# An antibody Fv against an iron ABC transporter substrate-binding protein

An aspartate on a strand of the target sits at the heart of this site, with the binder's heavy-chain loops gathered around it. The target is an iron ABC transporter substrate-binding protein from an unclassified Picosynechococcus, possibly just one domain of it.

Target sequence: MANITYVPANKDVIAADGANLREKALQNGVDLYTFGGKLMNCGGVGQCGTCIVEILEGMENLSPKTDFEERRLKRKPPTYRLACQTLAHGDVVVKTKP

Starting design: VH: QVQLQESGPGLVKPSETLSLTCTVSGFSYKFFLLHWVRQAPGKGLEWLGVILRLGMTNYNTPFTSRLTISVDTSKNQFSLKLSSVTAADTAVYYCARQRNNALLHWGQGTLVTVSS VL: EIVLTQSPDFQSVTPKEKVTITCRASQSVKDNLHWYQQKPDQSPKLLIKHASTLQSGIPSRFSGSGSGTDFTLTINSLEAEDAATYYCQQSFSSIWTFGQGTKLEIK

Predicted complex (target, then binder):
């Protein structure tokens, strides 16, 4: 099981191992997108890069970055992930709209 | 087995700072999503605030100028300070732990009386 | 601020009766509404989370329903130990609020 905490929204989700960060955020009413991202998001397939989050704790509990993440986030801090590309295998704290 | 216990002085003089500590066991490295809630004698529950990650906090609006919630990770403790207290701050103070967006674990509460 | 208004404030009830308590939110909280029981001189205890999910260890006579702004806690066959004050609480906003409470007493 993975305890996924979204901040500053203050939502904590108990999810099955391998839970997708975007899917769990949306299921629990956590807003991942700015207005522009809402108009242009790719529905979670990772082609648009609009679901950027910052991992505050639990990076070691996440699936490895995908090739797409490496390209889209190469100029961002290493703690940045694409929520739609990221699976949680343990506890993690996720900052939305970083 | 998460356990929470409030501690601090039971009597505080008006205009001074109320200071409480919550000791957490069974939860040794997850010091966020911890809340303070109070209850004046004969009254309902009042949410005060929560500590999140890295010192981030959310405080109930009436308390934003007077309330500080903080954590000492080395001692598994989190603290409440409420400045400039009056008799209206007399209450039982509870610490509580959030799980699945609700307050699942509660301390026993500690009564703080504000009186000359 | 999301205000939660409970009804009734107080109810005197007979064992074995069905008891219904309502909670109305000033704006939609979706399913982010939780119910607590507080017996005299005790800490609150979580009963129902997310409007209708019974917390582990809570008797099945308790149930919850509703979404959006209108919520109901039901005790289907009241027992004497259910005499307590009941609170609803919303976690939809980053600022959490409780209802004013509903006190149940045994006749």
């Amino acid at each position: 099981m993975a305890n996924i905490t979204y901040v500053p929204a203050n939502k904590d989700v108990i999810a099955a191992d391998g839970a997708n960060l975007r899917e769990k955020a949306l299921q629990n009413g956590v807003d991942l997108y700015t207005f522009g991202g809402k108009l242009m998001n790719c529905g979670g397939v990772g082609q648009c890069g609009t679901c950027i989050v910052e991992i505050l704790e639990g990076m070691e509990n996440l699936s490895p970055k995908t090739d797409f993440e490496e390209r889209r986030l190469k100029r961002k801090p290493p703690t940045y992930r694409l929520a739609c590309q990221t699976l949680a295998h343990g506890d993690v704290v996720v900052k939305t709209k970083p | 087995q998460v356990q929470l216990q409030e501690s601090g002085p039971g009597l505080v003089k008006p205009s001074e700072t109320l200071s409480l500590t919550c000791t957490v066991s069974g939860f040794s490295y997850k010091f966020f999503l911890l809340h303070w809630v109070r209850q004046a004698p004969g009254k309902g529950l009042e949410w005060l605030g929560v500590i999140l990650r890295l010192g981030m906090t959310n405080y109930n609006t009436p308390f934003t100028s007077r309330l500080t919630i903080s954590v000492d990770t080395s001692k598994n403790q989190f603290s409440l300070k409420l400045s400039s207290v009056t008799a209206a701050d007399t209450a039982v103070y509870y610490c509580a732990r959030q799980r699945n967006n609700a307050l699942l674990h509660w301390g026993q509460g500690t009564l703080v009386t504000v009186s000359s | 601020e999301i205000v939660l208004t409970q009804s009734p404030d107080f109810q005197s009830v007979t064992p074995k009766e069905k008891v219904t308590i309502t909670c109305r939110a000033s704006q939609s909280v979706k399913d982010n509404l939780h119910w607590y029981q507080q017996k005299p001189d005790q800490s609150p205890k979580l009963l129902i989370k997310h409007a209708s999910t019974l917390q582990s260890g809570i008797p099945s006579r308790f149930s919850g329903s509703g979404s959006g702004t209108d919520f109901t806690l039901t005790i289907n066959s009241l027992e004497a130990e259910d005499a307590a004050t009941y609170y609803c609480q919303q976690s939809f906003s980053s600022i959490w609020t409780f209802g004013q409470g509903t006190k149940l007493e045994i006749k």

All structures and binding outcomes here are computed predictions, not measurements. Binder residues carry H: (heavy) or L: (light), and target residues have no prefix. Numbering is sequential along each chain and follows no antibody scheme.

## The heavy-chain loops around Asp12

How does the starting design respond to H:p.Leu33Thr with H:p.Asn100Arg?

Result: The pair is predicted to impair binding. H:Leu33 in CDR-H1 originally rests against Thr5 and Asp12, while H:Asn100 in CDR-H3 touches Ile14 and hydrogen-bonds to Asp12 through its backbone. The variant cannot be placed reliably, and either edit could be responsible.

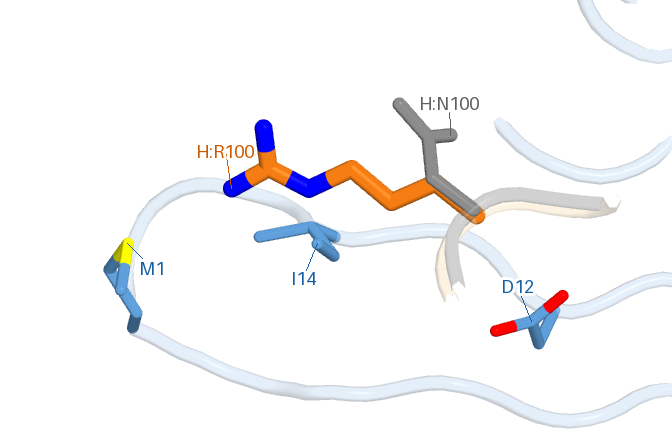
H:p.Asn100Arg is overlaid on the earlier pose near Asp12 and Ile14, with the old side chain gray, the new orange and target residues blue. In every panel, a dashed line is a polar contact in that particular model; the text goes by what most predictions agree on, which may be fewer bonds.

What happens with H:p.Phe32Arg and H:p.Asn101Glu?

Result: The predicted effect is strongly negative. H:Phe32 has no stable target contact, but H:Asn101 lies against Lys11 and hydrogen-bonds to the Asp12 backbone. The new pose is uncertain, though a glutamate here might be repelled by Asp12.

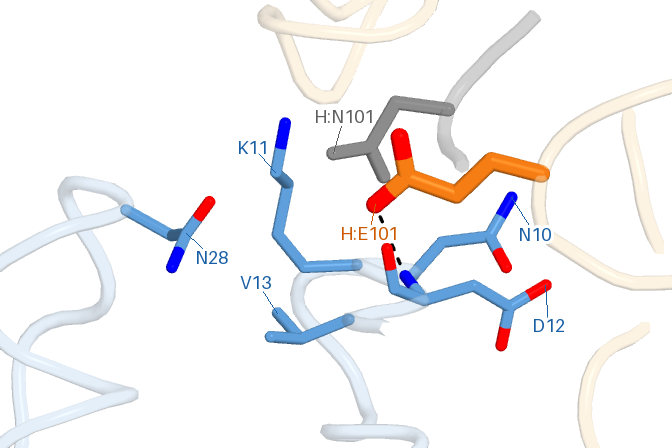
H:p.Asn101Glu is shown with Lys11, Asp12 and Asn28.

What does H:p.Phe32Leu do alone?

Result: It is predicted to be tolerated, with essentially no change. Neither side chain steadily touches the target, which probably explains why. The starting design remains the best design so far.

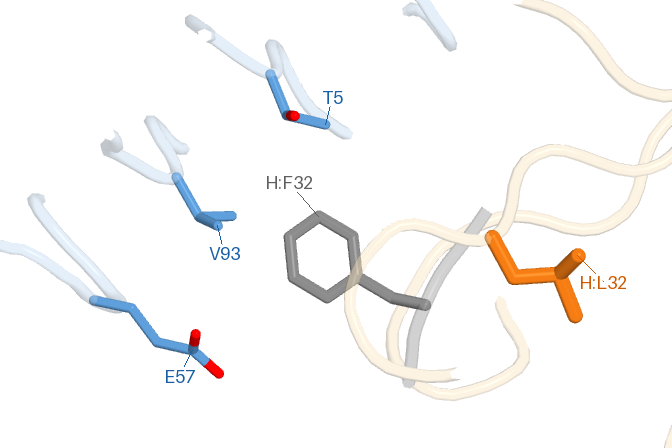
H:p.Phe32Leu appears with Thr5, Glu57 and Val93.

How do H:p.Leu33His, H:p.Met56Val and H:p.Gln98Arg fare together?

Result: They are predicted to be very damaging. Beforehand, H:Leu33 meets Thr5 and Asp12, H:Met56 in CDR-H2 covers Val7, and H:Gln98 hydrogen-bonds to Asp12 and the Asn10 backbone. No dependable pose emerges, and the edits' effects cannot be separated.

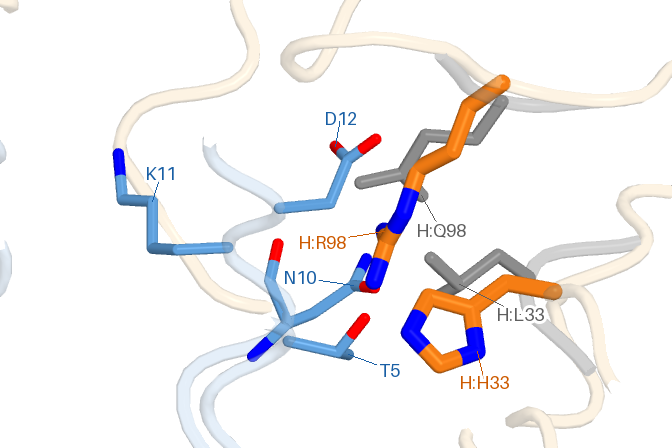
H:p.Gln98Arg and H:p.Leu33His are overlaid on the earlier pose near Thr5, Asn10 and Asp12.

What about H:p.Gln98Tyr by itself?

Result: This edit is predicted to impair binding severely. Its new contacts are unknown, but a rigid aromatic ring probably cannot reproduce the way the glutamine amide links Asn10 and Asp12.

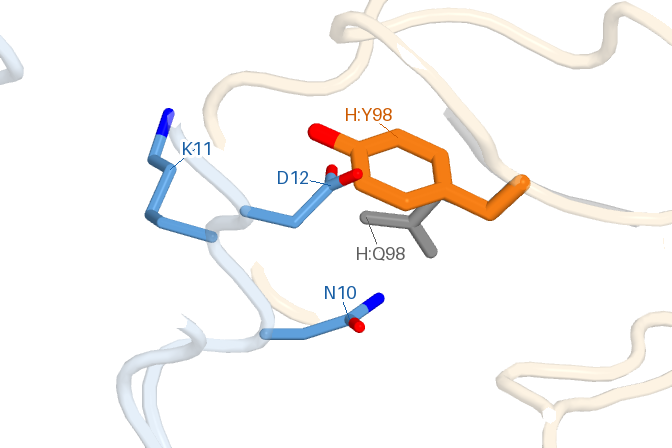
H:p.Gln98Tyr is superimposed on the earlier pose beside Asn10, Lys11 and Asp12.

## Lys11 and the flanking loops

What follows from H:p.Arg53Leu with L:p.Phe92Glu?

Result: The pair is predicted to improve binding and is carried forward. In CDR-H2, H:Leu53 keeps the arginine's contact with Leu56 but gives up its salt bridge to Glu57. In CDR-L3, where phenylalanine only grazes Lys11, H:Glu92 gains a salt bridge and a backbone hydrogen bond to it. That charge pairing plausibly helps, although both edits arrive together.

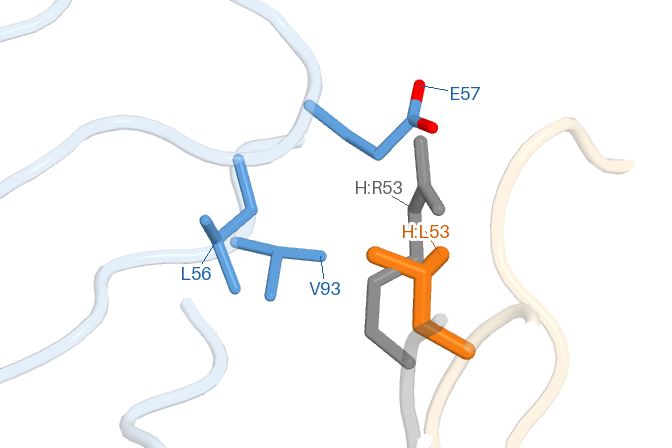
H:p.Arg53Leu is shown with Leu56, Glu57 and Val93.

How does this design take H:p.Asn101Phe?

Result: The predicted effect is sharply negative. The variant has no trustworthy pose. Phenylalanine lacks the amide that hydrogen-bonds to the Asp12 backbone, and its bulk may also crowd the strand.

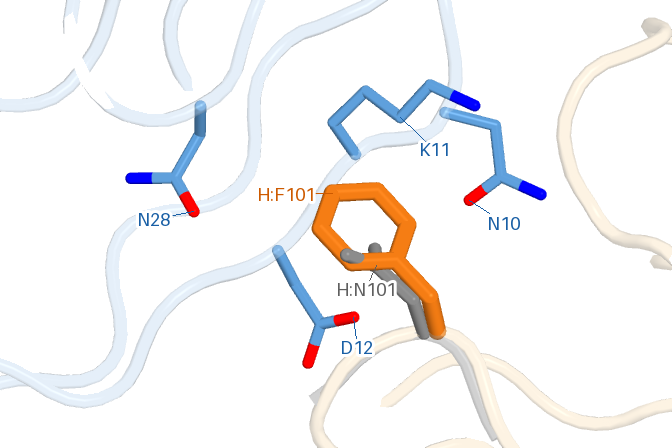
H:p.Asn101Phe is overlaid on the earlier pose near Lys11, Asp12 and Asn28.

What does L:p.Glu92Tyr change?

Result: It is predicted to impair binding. Tyrosine keeps the backbone hydrogen bond to Lys11 and leans on Asn28 and Gly29, but the salt bridge disappears and H:Leu53 leaves Leu56. The new packing apparently falls short of compensating.

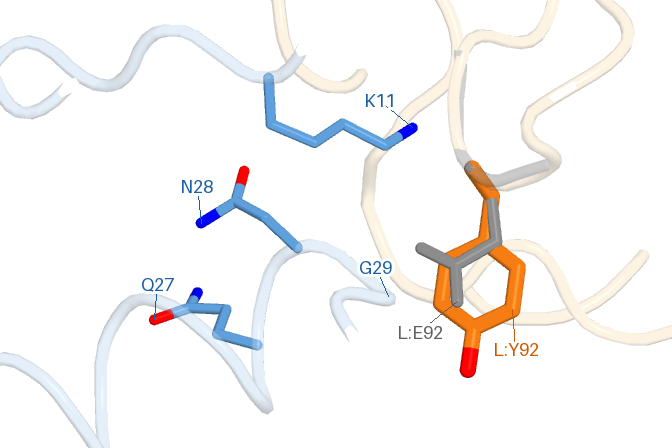
L:p.Glu92Tyr appears with Lys11, Asn28 and Gly29, the old binder overlaid on the new pose.

What comes of combining H:p.Leu33Tyr, H:p.Asn100Arg and L:p.Asn32Gly?

Result: The combination is predicted to be highly damaging. Both heavy-chain edits replace residues that contact Asp12, while L:Asn32 in CDR-L1 only brushes Lys11. Larger side chains might crowd Asp12, but there is no reliable pose to confirm this.

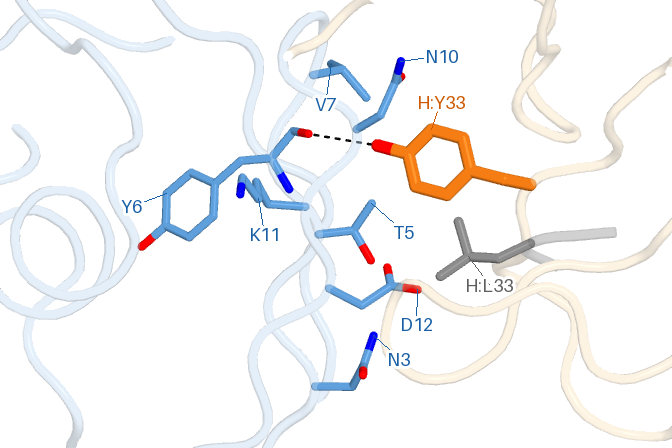
H:p.Leu33Tyr is drawn with Thr5, Asn10 and Asp12.

## The surface around Val7 and Asn10

How do H:p.Met56Gln and L:p.Asn32Ser affect the design?

Result: They are predicted to impair binding greatly. Glutamine puts a polar group where methionine covers the nonpolar Val7, and serine shortens a side chain near Lys11. With the pose unresolved, either could matter.

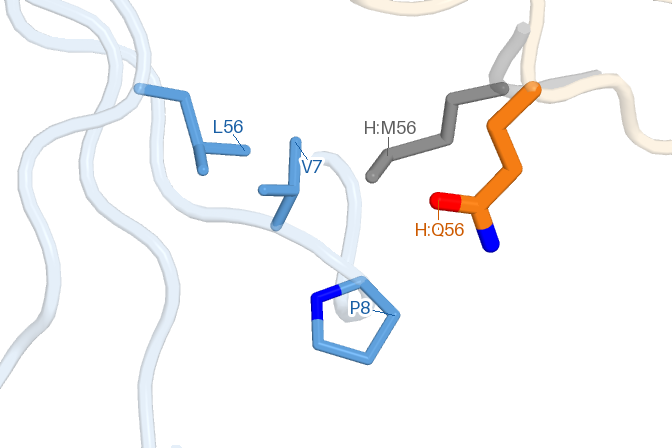
H:p.Met56Gln is overlaid on the earlier pose near Val7, Pro8 and Leu56.

What is the effect of H:p.Phe31Ile?

Result: The edit is predicted to be advantageous and joins the best design so far. In CDR-H1, phenylalanine spreads across Glu57, Asp91, Val92 and Val93, whereas isoleucine settles against Thr5 and Val93. H:Met56 also reaches Pro8, while H:Leu53 loses Leu56. The smaller, branched side chain may seat the loop better against these strands.

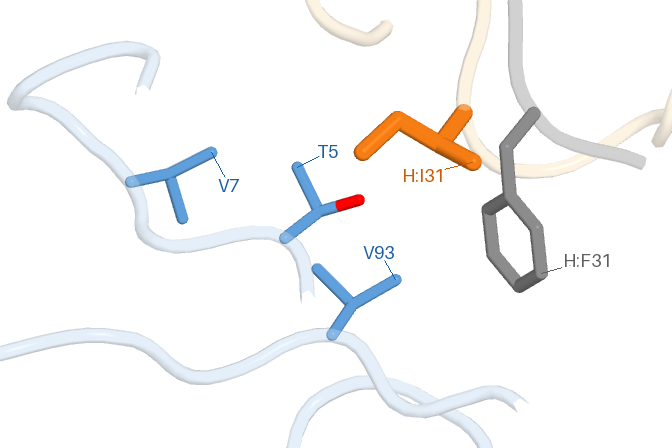
H:p.Phe31Ile appears with Thr5, Val7 and Val93, the old binder overlaid on the new pose.

What if H:p.Val50Gln, H:p.Gln98His and H:p.Asn100Val come together?

Result: Their predicted effect is strongly negative. Before the edits, H:Val50 skims Asn10, H:Gln98 hydrogen-bonds to Asn10 and Asp12, and H:Asn100 meets Asp12 and Ile14. The variant's placement is uncertain, so disruption of this polar network is only a plausible cause.

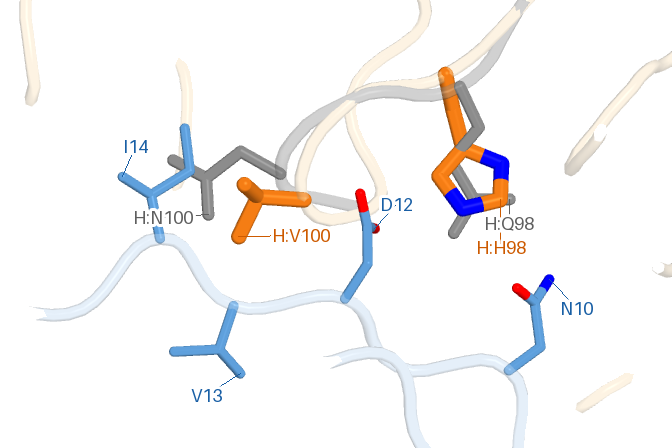
H:p.Asn100Val and H:p.Gln98His are overlaid on the earlier pose near Asn10, Asp12 and Ile14.

Where do H:p.Leu53His, H:p.Asn101Lys and L:p.Lys30Gln lead?

Result: This set is predicted to be severely damaging. H:Leu53 and L:Lys30 have only glancing contact with Val7 and Gly29 respectively, whereas H:Asn101 holds the Asp12 backbone. A lysine there could lose that bond and repel Lys11, though no firm pose shows it.

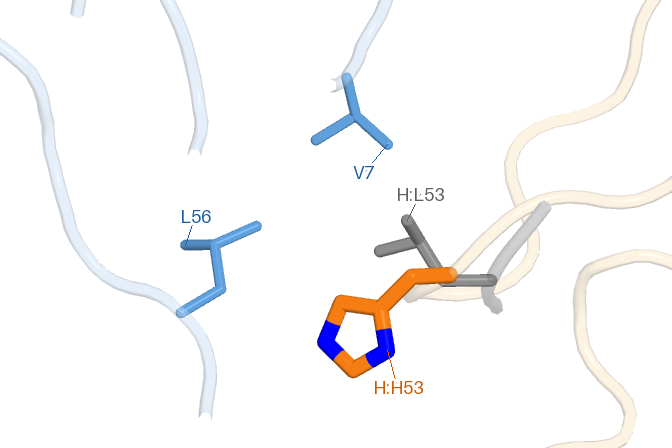
H:p.Leu53His is superimposed on the earlier pose beside Val7 and Leu56.

How does H:p.Ile31Phe fare alongside H:p.Leu52Ser?

Result: The pair is predicted to impair binding markedly. H:Phe31 resumes its earlier contacts, and H:Ser52 scarcely reaches Val7 and Asn10, which leucine covers. The binder shifts, and H:Asn101 loses its bond to the Asp12 backbone. Phenylalanine is already less favored on its own, and the lost leucine packing probably adds to the cost.

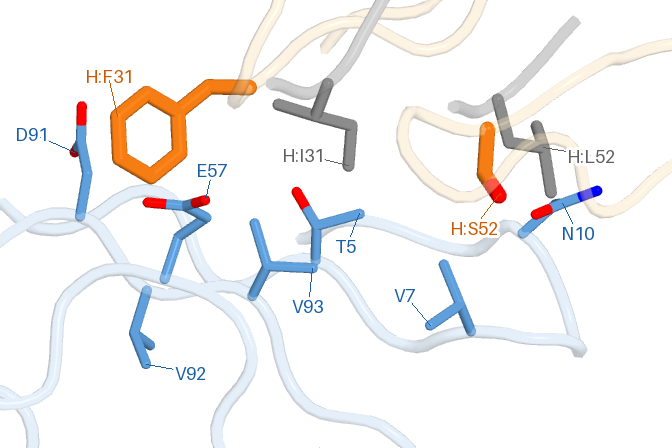
H:p.Ile31Phe and H:p.Leu52Ser are shown with Val7, Asn10, Glu57 and Val93.

What does H:p.Leu33Pro do?

Result: The predicted effect is heavily negative. No convincing pose is found. Proline may lose leucine's reach to Thr5 and Asp12, and its constrained backbone may distort CDR-H1.

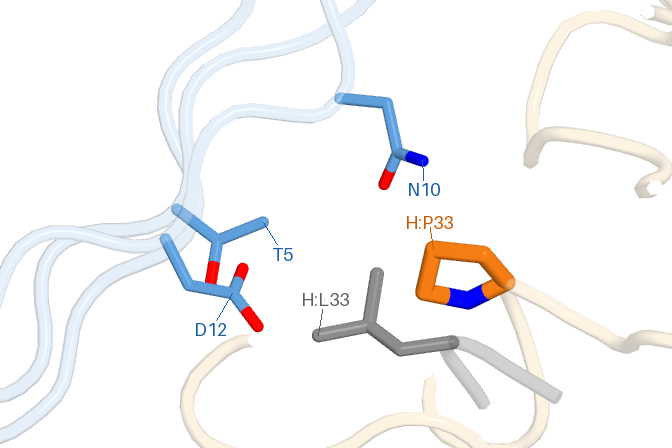
H:p.Leu33Pro is drawn with Thr5, Asn10 and Asp12.

## CDR-L3 and CDR-H2

What happens with L:p.Glu92Phe alone?

Result: It is predicted to be very damaging. Like tyrosine, phenylalanine keeps the backbone bond to Lys11 and trades the salt bridge for contact with Asn28 and Gly29. The binder also moves, parting H:Ile31 from Thr5 and H:Met56 from Pro8. In this setting, the salt bridge seems to steady the pose.

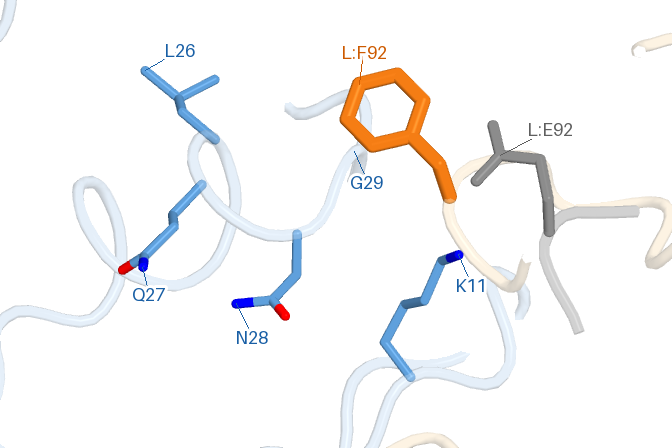
L:p.Glu92Phe is shown with Lys11, Asn28 and Gly29.

And when L:p.Glu92Phe accompanies H:p.Leu53Tyr and L:p.Trp96Asn?

Result: The predicted effect is positive, and all three edits are kept. Where leucine hardly reaches Val7, H:Tyr53 lies across Leu56, Glu57 and Val93 and hydrogen-bonds to Glu57. L:Phe92 makes the same trade as before, and L:Asn96, like tryptophan, only grazes Asn10. Elsewhere, H:Asn58 gains a bond to the Pro8 backbone. Since L:p.Glu92Phe alone is unfavorable, the gain presumably depends on one or both of its companions, with tyrosine offering the more visible explanation.

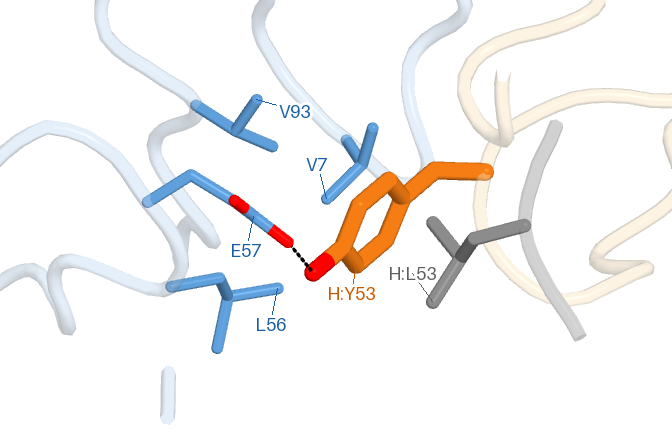
H:p.Leu53Tyr appears with Leu56, Glu57 and Val93.

How does this design respond to H:p.Leu33Arg, H:p.Asn58Arg and H:p.Asn100Phe?

Result: They are predicted to impair binding substantially and are not kept. Beforehand, H:Leu33 touches Asn10 and Asp12, H:Asn58 bonds to Pro8 and Asn10, and H:Asn100 meets Asp12 and Ile14. The bulkier replacements may not fit, but their pose is undetermined.

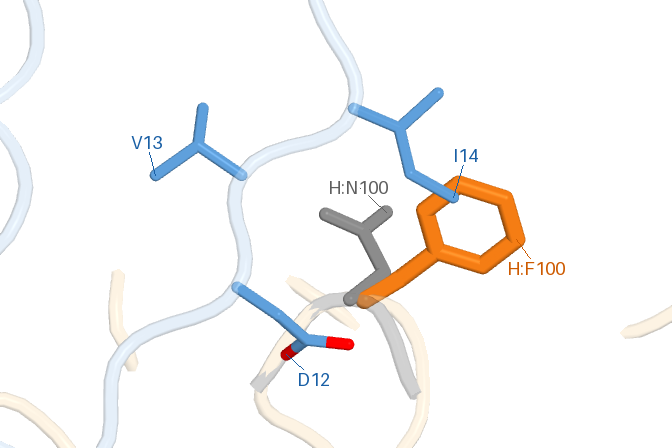
H:p.Asn100Phe is overlaid on the earlier pose near Asp12, Val13 and Ile14.

## The whole interface

The best design overall differs from the start by H:p.Phe31Ile, H:p.Arg53Tyr and L:p.Trp96Asn, which together are predicted to improve binding greatly.

Final design: VH: QVQLQESGPGLVKPSETLSLTCTVSGFSYKIFLLHWVRQAPGKGLEWLGVILYLGMTNYNTPFTSRLTISVDTSKNQFSLKLSSVTAADTAVYYCARQRNNALLHWGQGTLVTVSS VL: EIVLTQSPDFQSVTPKEKVTITCRASQSVKDNLHWYQQKPDQSPKLLIKHASTLQSGIPSRFSGSGSGTDFTLTINSLEAEDAATYYCQQSFSSINTFGQGTKLEIK

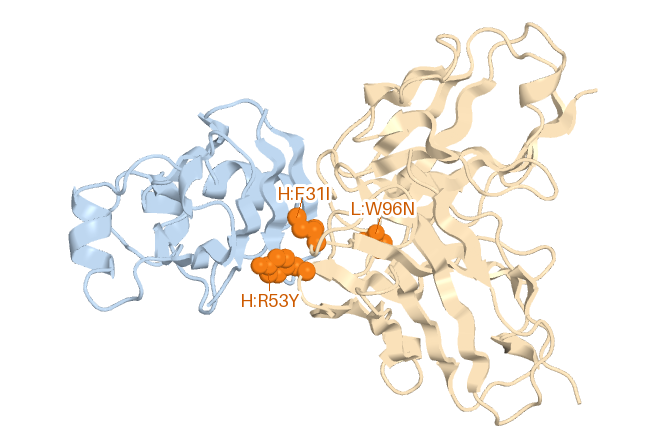
The final complex shows the target in pale blue, the binder in pale orange and side chains that differ from the start as orange spheres.

The predictions favor a polar center, with the amides of H:Gln98 and H:Asn101 hydrogen-bonding along the stretch from Asn10 to Asp12. Around it they favor nonpolar packing: H:Ile31 on Thr5 and Val93, H:Leu33 beside Asn10 and Asp12, and H:Leu52 and H:Met56 over Val7 and Pro8. H:Tyr53 offers both a ring and a hydroxyl to the Glu57 patch, and H:Asn100 meets Asp12 and Ile14. Support for heavy-chain positions 52, 53, 56 and 100 comes only from combined edits.

At light-chain position 92 the preference depends on context. Glutamate paired with Lys11 is favored alongside H:Leu53 and L:Trp96, while phenylalanine is accommodated alongside H:Tyr53 and L:Asn96. Heavy-chain position 32 accepts leucine. The predictions argue against aromatic rings in place of H:Gln98 or H:Asn101, proline in place of H:Leu33 and, less certainly, added charge or bulk around Asp12.